Mutating a nanobody against the toxin CcdB

A glutamate on a strand of CcdB, a toxin from Xanthomonadaceae, stands out at this binding site: in the starting model, both an aromatic ring and positively charged side chains of the nanobody converge on it. The rest of the site combines small nonpolar residues with helices bearing arginines and another glutamate.

Target sequence: MSQFCVYANADPASRRAVPCWLNVQSDLIDTVESRVVVPLLPPEQAGPLLTRLMPALPVAGETMVMDTAQITSVPMQMLGPQVANLSSERLLIIEALDFLTHGI

Starting nanobody (VHH) sequence: QVQLVESGGGMVQPGGSLRLSCAASGFTLILRDMSWVRRAPGKGPEWVSTINSFGDSTSYADSVKGRFTISRDNAKNTLYLQMNSLKPEDTALYYCARLRWIGDKYIYDHWGQGTQVTVSS

Here is the predicted structure of the unmutated complex.
Amino acid sequence: MSQFCVYANADPASRRAVPCWLNVQSDLIDTVESRVVVPLLPPEQAGPLLTRLMPALPVAGETMVMDTAQITSVPMQMLGPQVANLSSERLLIIEALDFLTHGI
Amino acid sequence: QVQLVESGGGMVQPGGSLRLSCAASGFTLILRDMSWVRRAPGKGPEWVSTINSFGDSTSYADSVKGRFTISRDNAKNTLYLQMNSLKPEDTALYYCARLRWIGDKYIYDHWGQGTQVTVSS
């Protein structure tokens, strides 16, 4: 599991609402059985509230919305196959996380 | 660009078998639930089968239960329909279709061109 990679949601109970997880945890930090992730939502579920906090990201030919305020820790078992690598979008992702935590 | 390309149709005698394939491109199959839908001559579309994104839940129309099996290979980005014990009433143009969920309901947001299945003596 690598930082800025996107993984399909392996939990059938939440998969419809949250198709995939964005791993935001640094590769230098190993929490062994978990990763800190942000849900990626279909654009139709995010509504009109596209802000600095909720950027749109390209995921395997589809647009997804980063739901930064719902940042969470998930067990490794909830991370399915990798579906994208968003390292090229890292500045946009980091700006959303910084806005969440610092307001700037 | 999203594309769905069906193949594997053909002419077959009653009681025969066919395996349909649907090659997906422009998106990754594992993020989407998928269906097979068929259109018989002079009729509207009929839902045949649905499989969820990970392939751990499947459903079938009553008319095909026990004879048809939907499957997917997410690594190959491909959807399948195994059709056994085919009957003349299975004659139709078969489409794979991609689901978009809207709450508890869904629409099909993309379709293939279809592959013709003809079952006749």
């Amino acid at each position: 599991m690598s930082q800025f990679c996107v993984y399909a949601n392996a939990d059938p109970a939440s998969r419809r609402a949250v198709p995939c997880w964005l791993n935001v945890q640094s590769d230098l930090i190993d929490t062994v059985e978990s990763r800190v992730v942000v849900p990626l939502l279909p654009p139709e579920q995010a509504g009109p509230l596209l802000t600095r906090l909720m950027p749109a990201l390209p995921v395997a030919g589809e647009t997804m919305v980063m739901d930064t305020a719902q940042i969470t820790s998930v067990p490794m078992q909830m991370l399915g196959p990798q579906v994208a690598n968003l390292s090229s979008e890292r500045l946009l992702i980091i700006e959303a996380l910084d806005f969440l935590t610092h307001g700037i | 660009q999203v594309q769905l390309v069906e193949s594997g149709g053909g002419m077959v005698q009653p009681g025969g078998s066919l395996r349909l394939s649907c090659a997906a491109s422009g998106f990754t199959l594992i993020l989407r639930d998928m269906s097979w839908v068929r259109r018989a001559p002079g009729k509207g579309p009929e839902w045949v089968s649905t499989i969820n994104s990970f392939g751990d839940s499947t459903s079938y129309a009553d008319s095909v239960k026990g004879r048809f099996t939907i499957s997917r290979d997410n690594a190959k980005n491909t959807l399948y329909l195994q059709m056994n014990s085919l009957k003349p009433e299975d004659t139709a143009l078969y489409y794979c279709a991609r689901l978009r969920w809207i709450g508890d309901k869904y629409i099909y947001d993309h379709w293939g061109q279809g592959t013709q299945v003809t079952v006749s003596s």

Every structure and binding outcome here comes from prediction, not from measurement. Residues are numbered sequentially along each chain, not by an antibody scheme, and belong to the binder unless marked as the target's. Each step mutates the working design, meaning the best design so far.

Step 1. The predicted outcome of F27Y for engagement of the target is a large loss. F27, in CDR1, rests against target E62, and with tyrosine there the binder has no reliably modelled position. Tyrosine adds only a hydroxyl, which suggests that the tip of this ring has little room or no suitable polar partner. F27 stays.

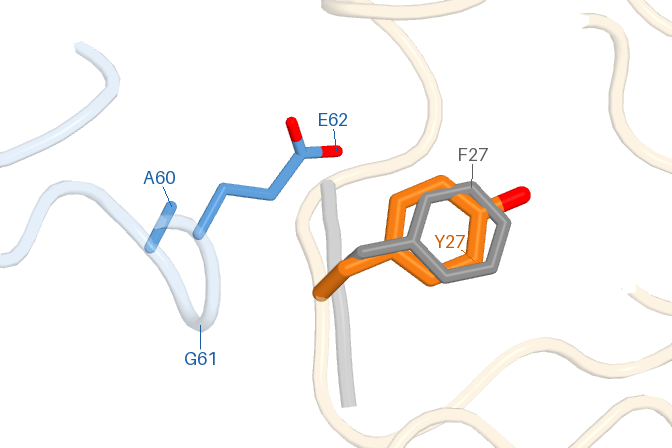
F27Y beside target A60, G61 and E62, with the old side chain gray, the new one orange and target residues blue. Only one of the repeated predictions is pictured each time, with dashes for its possible hydrogen bonds; the description keeps to bonds found in a majority of the models.

Step 2. The binder with F54Y should bind the target less avidly than the working design, according to the model. F54, in CDR2, lies against target A8, N9, A10, R15 and P81. Tyrosine keeps these contacts and adds hydrogen bonds to the backbone of target A8 and N9, but L31 leaves target V83 and R100 loses its salt bridge to target E44. Accommodating the hydroxyl may shift the binder at a greater cost than the new bonds repay, so F54 stays.

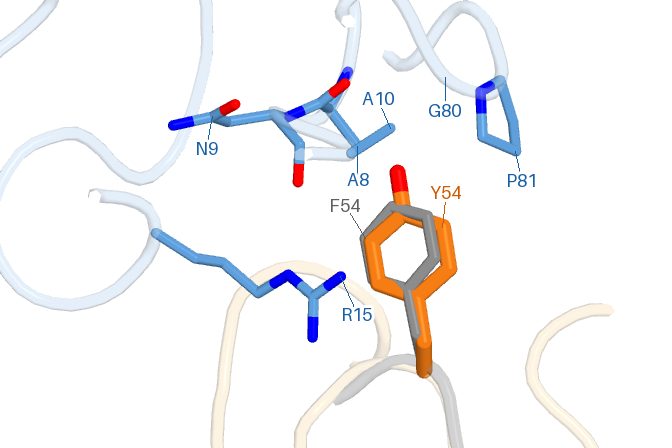
F54Y among target A8, N9, A10, R15, G80 and P81.

Step 3. Against the target, the R32K+G103M variant is predicted to perform worse than the working design. In CDR1, lysine preserves the salt bridge that R32 makes with target E62. In CDR3, G103 grazes target R16, whereas methionine finds no lasting partner. Y106 gains packing and a hydrogen bond with target R16, but I30, L31 and R100 lose packing with target A8, P19 and E44, respectively. Neither mutation can be blamed alone, and both are dropped.

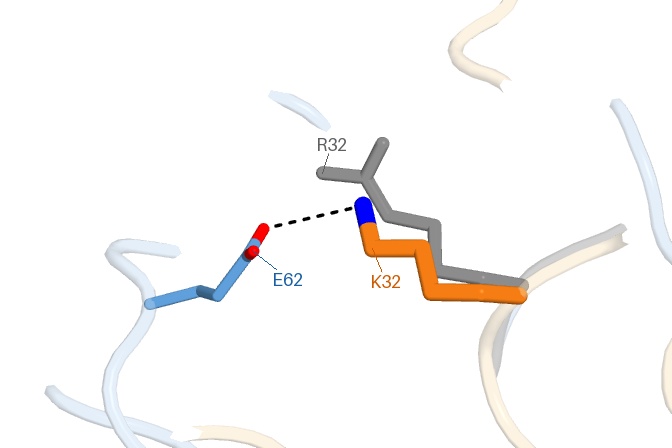
R32K next to target E62.

Step 4. For engagement of the target, the computed outcome of T28M+W101K is a loss. Methionine covers target A60 and V83 just as T28 does in CDR1. In CDR3, however, lysine only brushes target R16, E44 and Q45, where tryptophan lay against target R16. Packing by L31 and R100 also diminishes. Removing the broad ring is a plausible cause, though the pair does not isolate it. Neither mutation is kept.

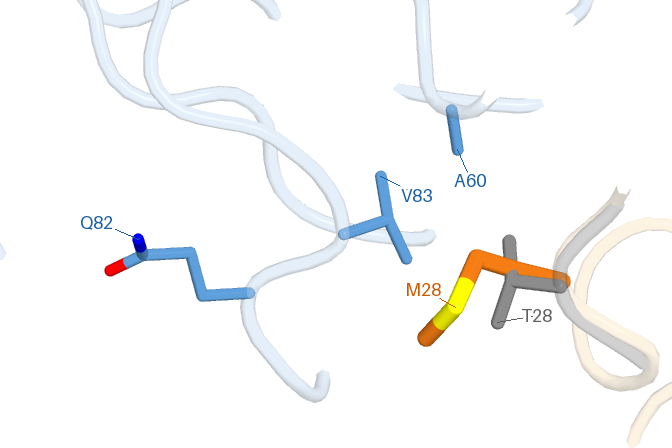
T28M near target A60, Q82 and V83.

Step 5. The binder with R32E is expected to bind far less avidly than the working design. R32 forms a salt bridge with target E62, and the mutant cannot be placed on the target with confidence. Reversing the charge probably turns an attraction into repulsion between carboxylates. The mutation is set aside.

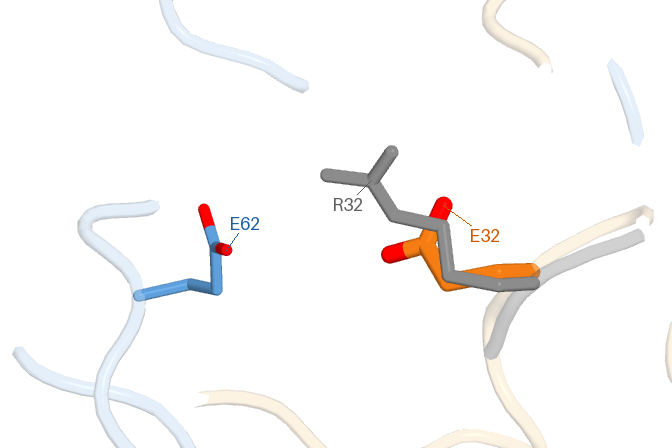
R32E beside target E62.

Step 6. The F54D+G103Q variant performs far worse in the prediction than the working design. No dependable complex emerges, so there are no new contacts to inspect. Aspartate replaces the ring spanning target A8 and P81 with a small charged group that is costly to bury, while glutamine adds bulk near target R16. Either could contribute, and both are discarded.

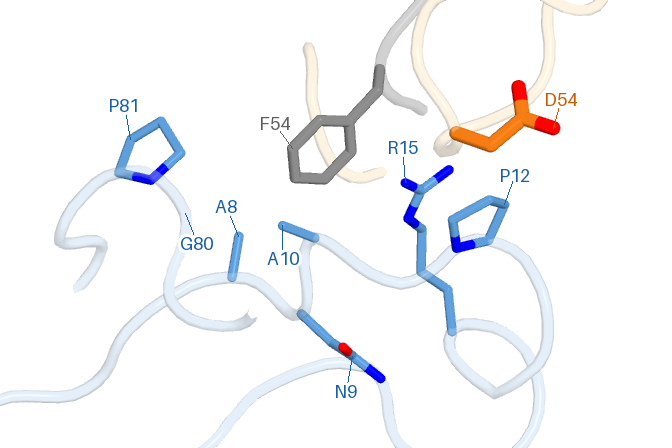
F54D, laid onto the earlier design's pose, with target A8, N9, A10, R15 and P81.

Step 7. The modelled result of T28F is a large loss of engagement. Like threonine, phenylalanine touches target A60 and V83, but F27, L31 and R100 stop packing against target E62, P19 and E44, respectively. A rigid ring here may push the neighbouring interface out of register, so preserved local contacts can be misleading. T28 stays.

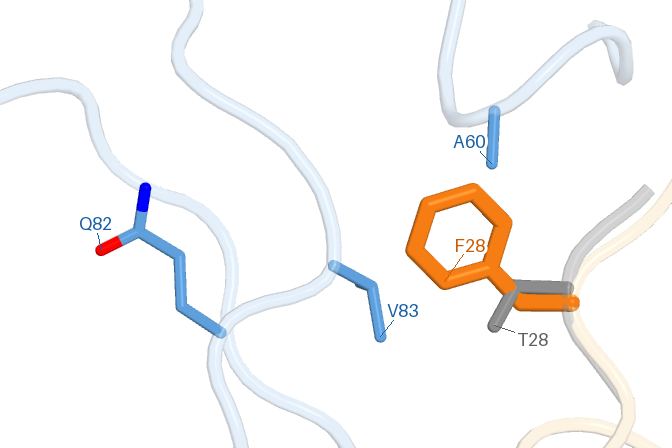
T28F with target A60, Q82 and V83.

Step 8. With S53Q+F54Y, the binder is predicted to bind much less avidly than the working design. S53 sits in CDR2 at the fringe of target R15, beside the well-packed F54, and the double mutant has no convincing docked arrangement. F54Y alone does less damage in step 2, which suggests that glutamine adds a penalty in this pairing, perhaps through crowding. The pair is dropped.

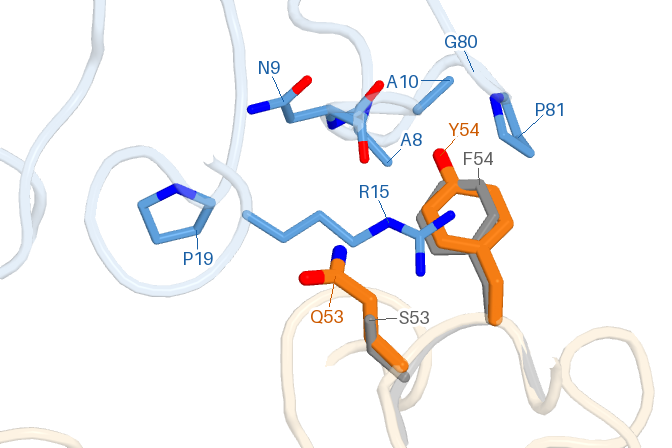
S53Q+F54Y near target A8, N9, A10, R15, P19 and P81.

Step 9. Against the target, the D56E variant is computed to perform better than the working design. Both aspartate and glutamate at this CDR2 position form a salt bridge with target R15, so the contacts alone do not explain the gain. The extra methylene of glutamate may let the charges meet with less strain. D56E joins the working design.

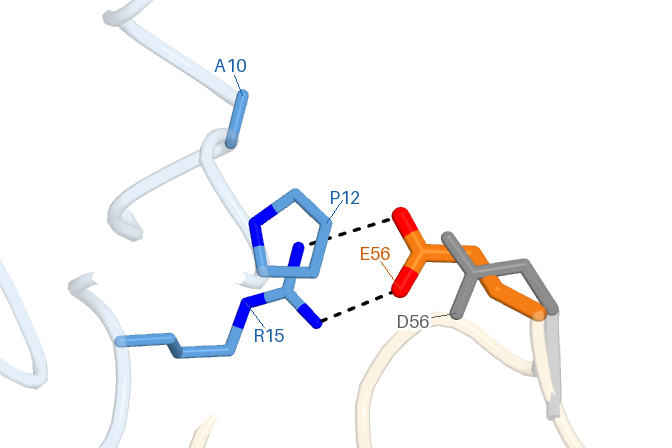
D56E beside target A10, P12 and R15.

Step 10. The predicted outcome of F54I for engagement is a large loss. The contacts of F54 with the patch around target A8 and P81 give way to an uncertain placement of the whole binder. Isoleucine is also hydrophobic, but it is shorter and branched, so the patch seems to need the flat shape of the ring as well as its nonpolar character. F54 is retained.

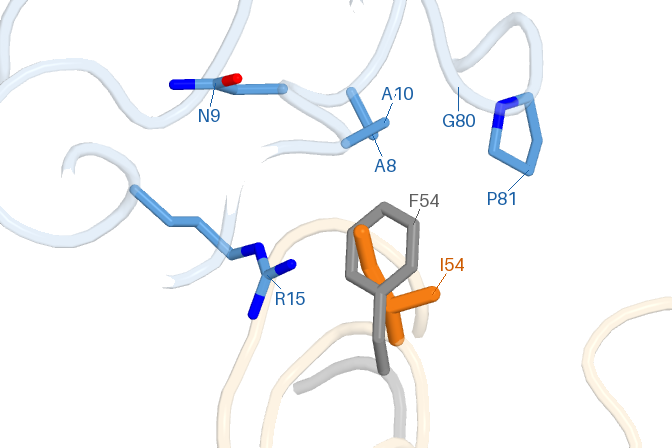
F54I among target A8, N9, A10, R15, G80 and P81.

Step 11. The binder with W101F is expected to bind about as avidly as the working design. Phenylalanine takes over the packing of tryptophan against target R16, although F27 loses touch with target E62. Aromatic faces pair well with arginine, and the smaller ring appears sufficient here. With nothing gained, W101 stays.

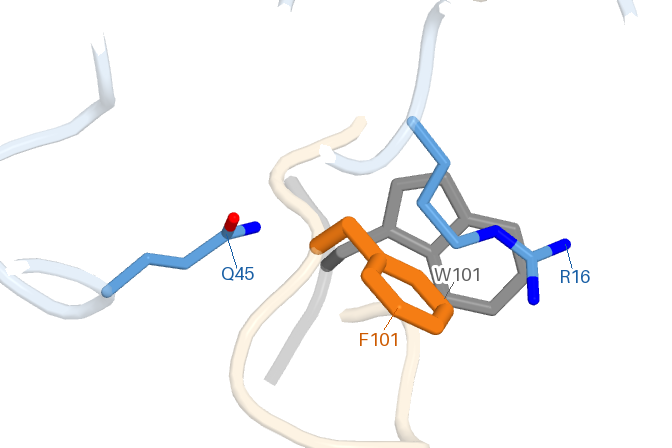
W101F next to target R16 and Q45.

Step 12. The T28M+R98N variant is modelled to perform roughly on par with the working design. Methionine again keeps the contacts with target A60 and V83. R98, in CDR3, has a salt bridge to target E62 in the starting design but only skims it in the current one, and asparagine makes no stable contact. Giving up an already marginal interaction may cost little. The working design is unchanged.

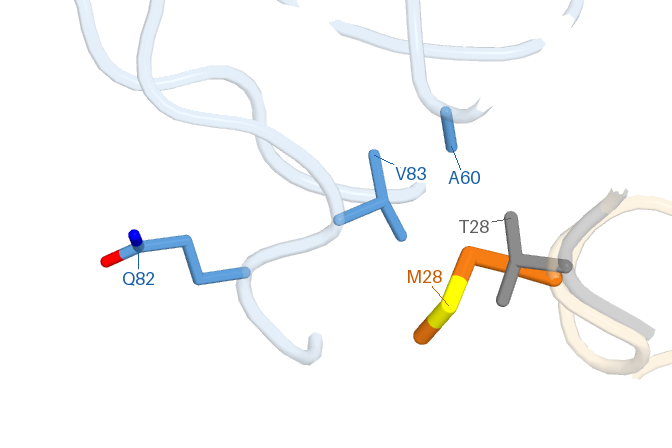
T28M alongside target A60, Q82 and V83.

Step 13. The computed effect of E56W+W101E on engagement is a large loss. The pair removes both the acid that bridges to target R15 and the ring that leans on target R16, and no trustworthy binding geometry remains. Disturbing the partners of both arginines may be too much, although each mutation's share is unknown. Neither is carried forward.

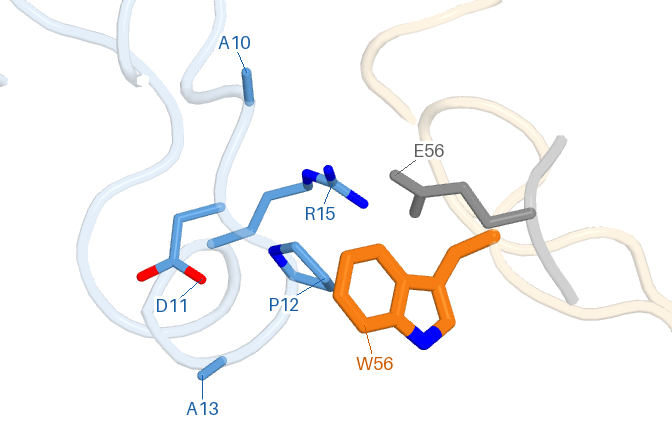
E56W, laid onto the earlier design's pose, with target A10, D11, P12, A13 and R15.

Step 14. The binder with T28A+R32Y is predicted to bind far more avidly than the working design. Alanine keeps the contact with target V83 and gives up target A60. Tyrosine replaces the R32 salt bridge to target E62 with a hydrogen bond and packing. Meanwhile, R98 regains its salt bridge to that glutamate, and L31 leaves target V83. One reading is that Y32 and R98 share the glutamate better than two mutually repelling arginines do, while the small alanine lets CDR1 settle. The credit cannot be divided, and both mutations enter the working design.

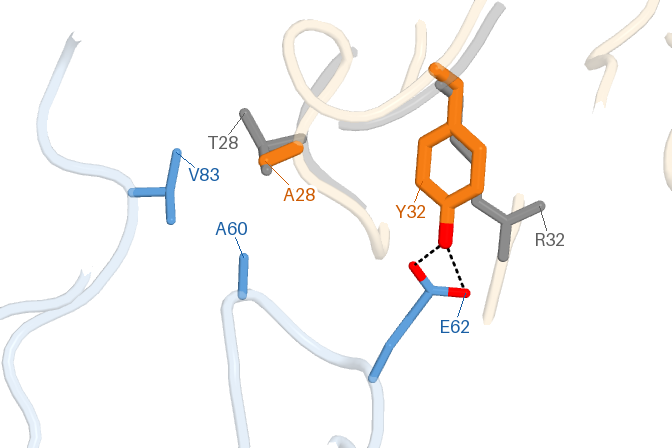
T28A+R32Y with target A60, E62 and V83.

Step 15. Against the target, the E56K variant is expected to perform far worse than the working design. The salt bridge to target R15 disappears, and lysine finds no consistent contact in its place. Since aspartate and glutamate both make this bridge, the likely cause is a positive charge facing another positive charge. E56 stays.

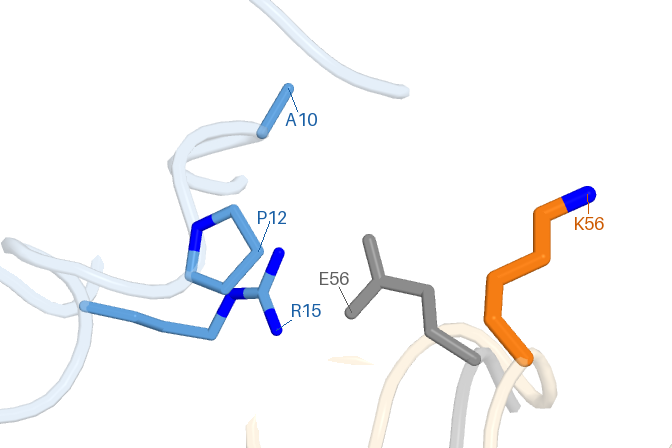
E56K beside target A10, P12 and R15.

Step 16. The modelled outcome of W101Y for engagement is a loss. Tyrosine still lies against target R16, but that arginine loses other partners it has in the working design: a hydrogen bond from the G103 backbone and a salt bridge from D104. The altered ring may reposition the arginine or the CDR3 loop around it. W101 is kept.

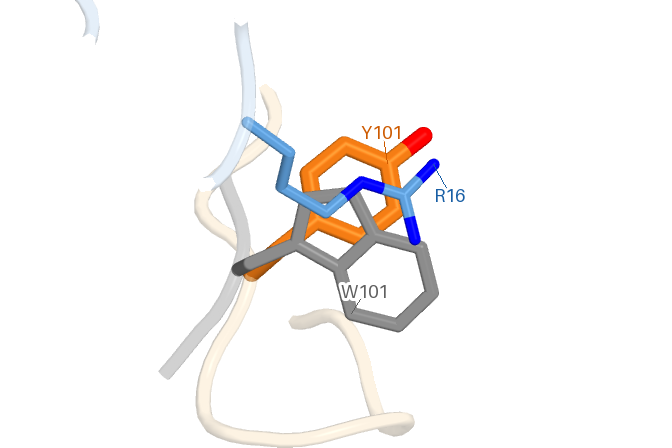
W101Y next to target R16.

Step 17. With W101D, the binder is computed to bind less avidly than the working design. Aspartate maintains contact with target R16 and adds a salt bridge to it, but D104 loses its own bridge to the same arginine. The design seems merely to trade one ion pair for another while surrendering the broad tryptophan surface. The mutation is dropped.

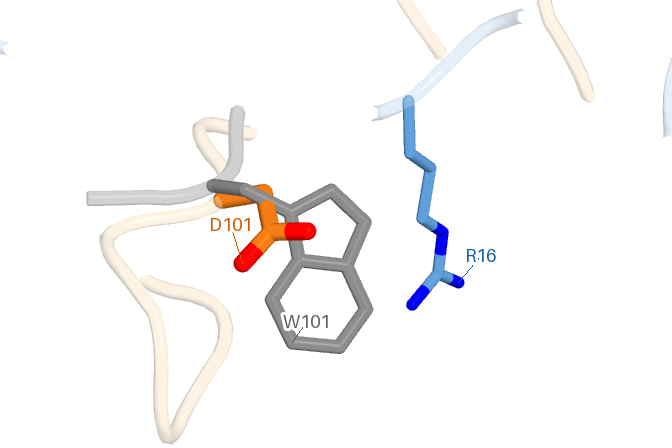
W101D beside target R16.

Step 18. The F54Q variant is predicted to perform worse than the working design. F54 now covers target A8, N9, A10, R15, G80 and P81. Glutamine hydrogen-bonds to the backbone of target N9 but packs only against target R15, and L31 replaces A28 against target V83. As in step 2, a new hydrogen bond apparently fails to repay what is lost. F54 stays.

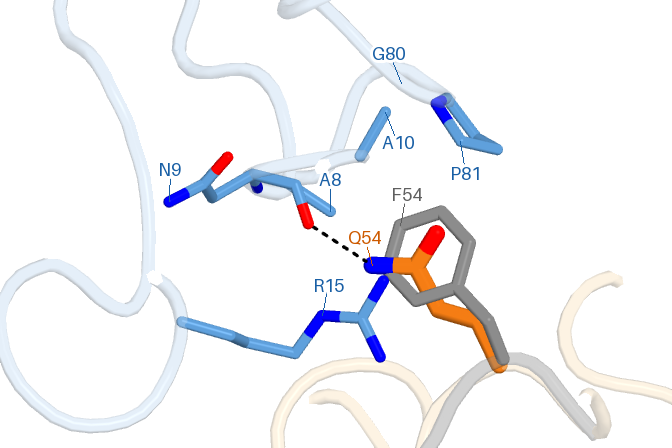
F54Q among target A8, N9, A10, R15, G80 and P81.

Step 19. The expected outcome of I30V+S53R for engagement is a large loss. I30, in CDR1, nestles against target A8 and P81, and S53 lies at the edge of target R15. The mutant settles into no credible complex. Valine may leave a gap, and arginine may crowd and repel the target's arginine, but these effects cannot be separated. Neither mutation is kept.

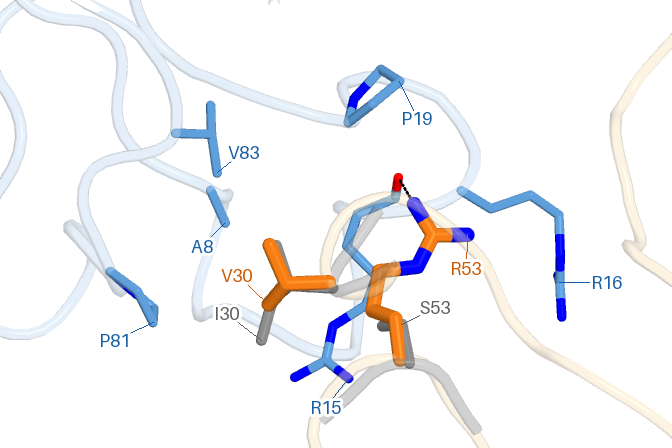
I30V+S53R near target A8, R15, R16, P19, P81 and V83.

The best design overall is the one from step 14, carrying T28A+R32Y+D56E. It is predicted to engage CcdB far better than the starting nanobody, and its interface is modelled with confidence.

Final sequence: QVQLVESGGGMVQPGGSLRLSCAASGFALILYDMSWVRRAPGKGPEWVSTINSFGESTSYADSVKGRFTISRDNAKNTLYLQMNSLKPEDTALYYCARLRWIGDKYIYDHWGQGTQVTVSS

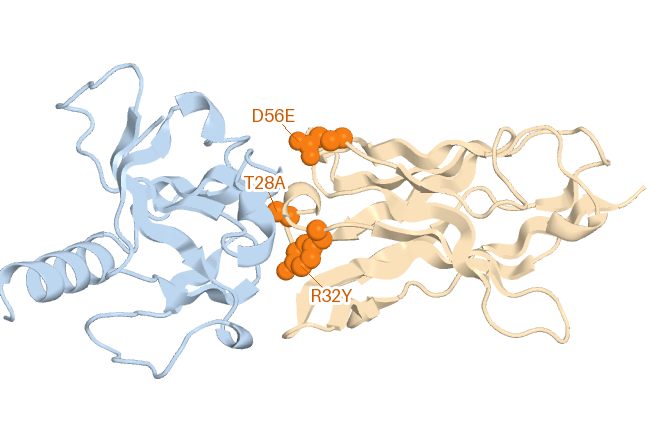
The whole final complex, with the target pale blue, the binder pale orange and the side chains changed by T28A+R32Y+D56E as orange spheres.

The predictions favor a binder that covers the patch around target A8 and P81 with nonpolar side chains: F54, supported by I30 and L31. Phenylalanine fares better at position 54 than every replacement tried, even those that add hydrogen bonds. Around target E62, they favor F27 for packing, Y32 for packing and hydrogen bonding, and R98 for the opposite charge. Nearby, the small A28 meets target V83, although its benefit is seen only together with Y32.

At the target's helices, the models prefer an acid at position 56 for target R15, with glutamate ahead of aspartate, while R100 pairs with target E44. Target R16 is best served by an aromatic face at position 101, alongside the G103 backbone and D104. Tryptophan fills that role, and phenylalanine matches it in the one background tested.

The predictions argue against placing like charges opposite target E62 or R15, adding a ring hydroxyl at positions 27, 54 or 101, and putting a bulky ring at position 28. Larger side chains at position 53 also look unfavorable, though they appear only in paired mutations.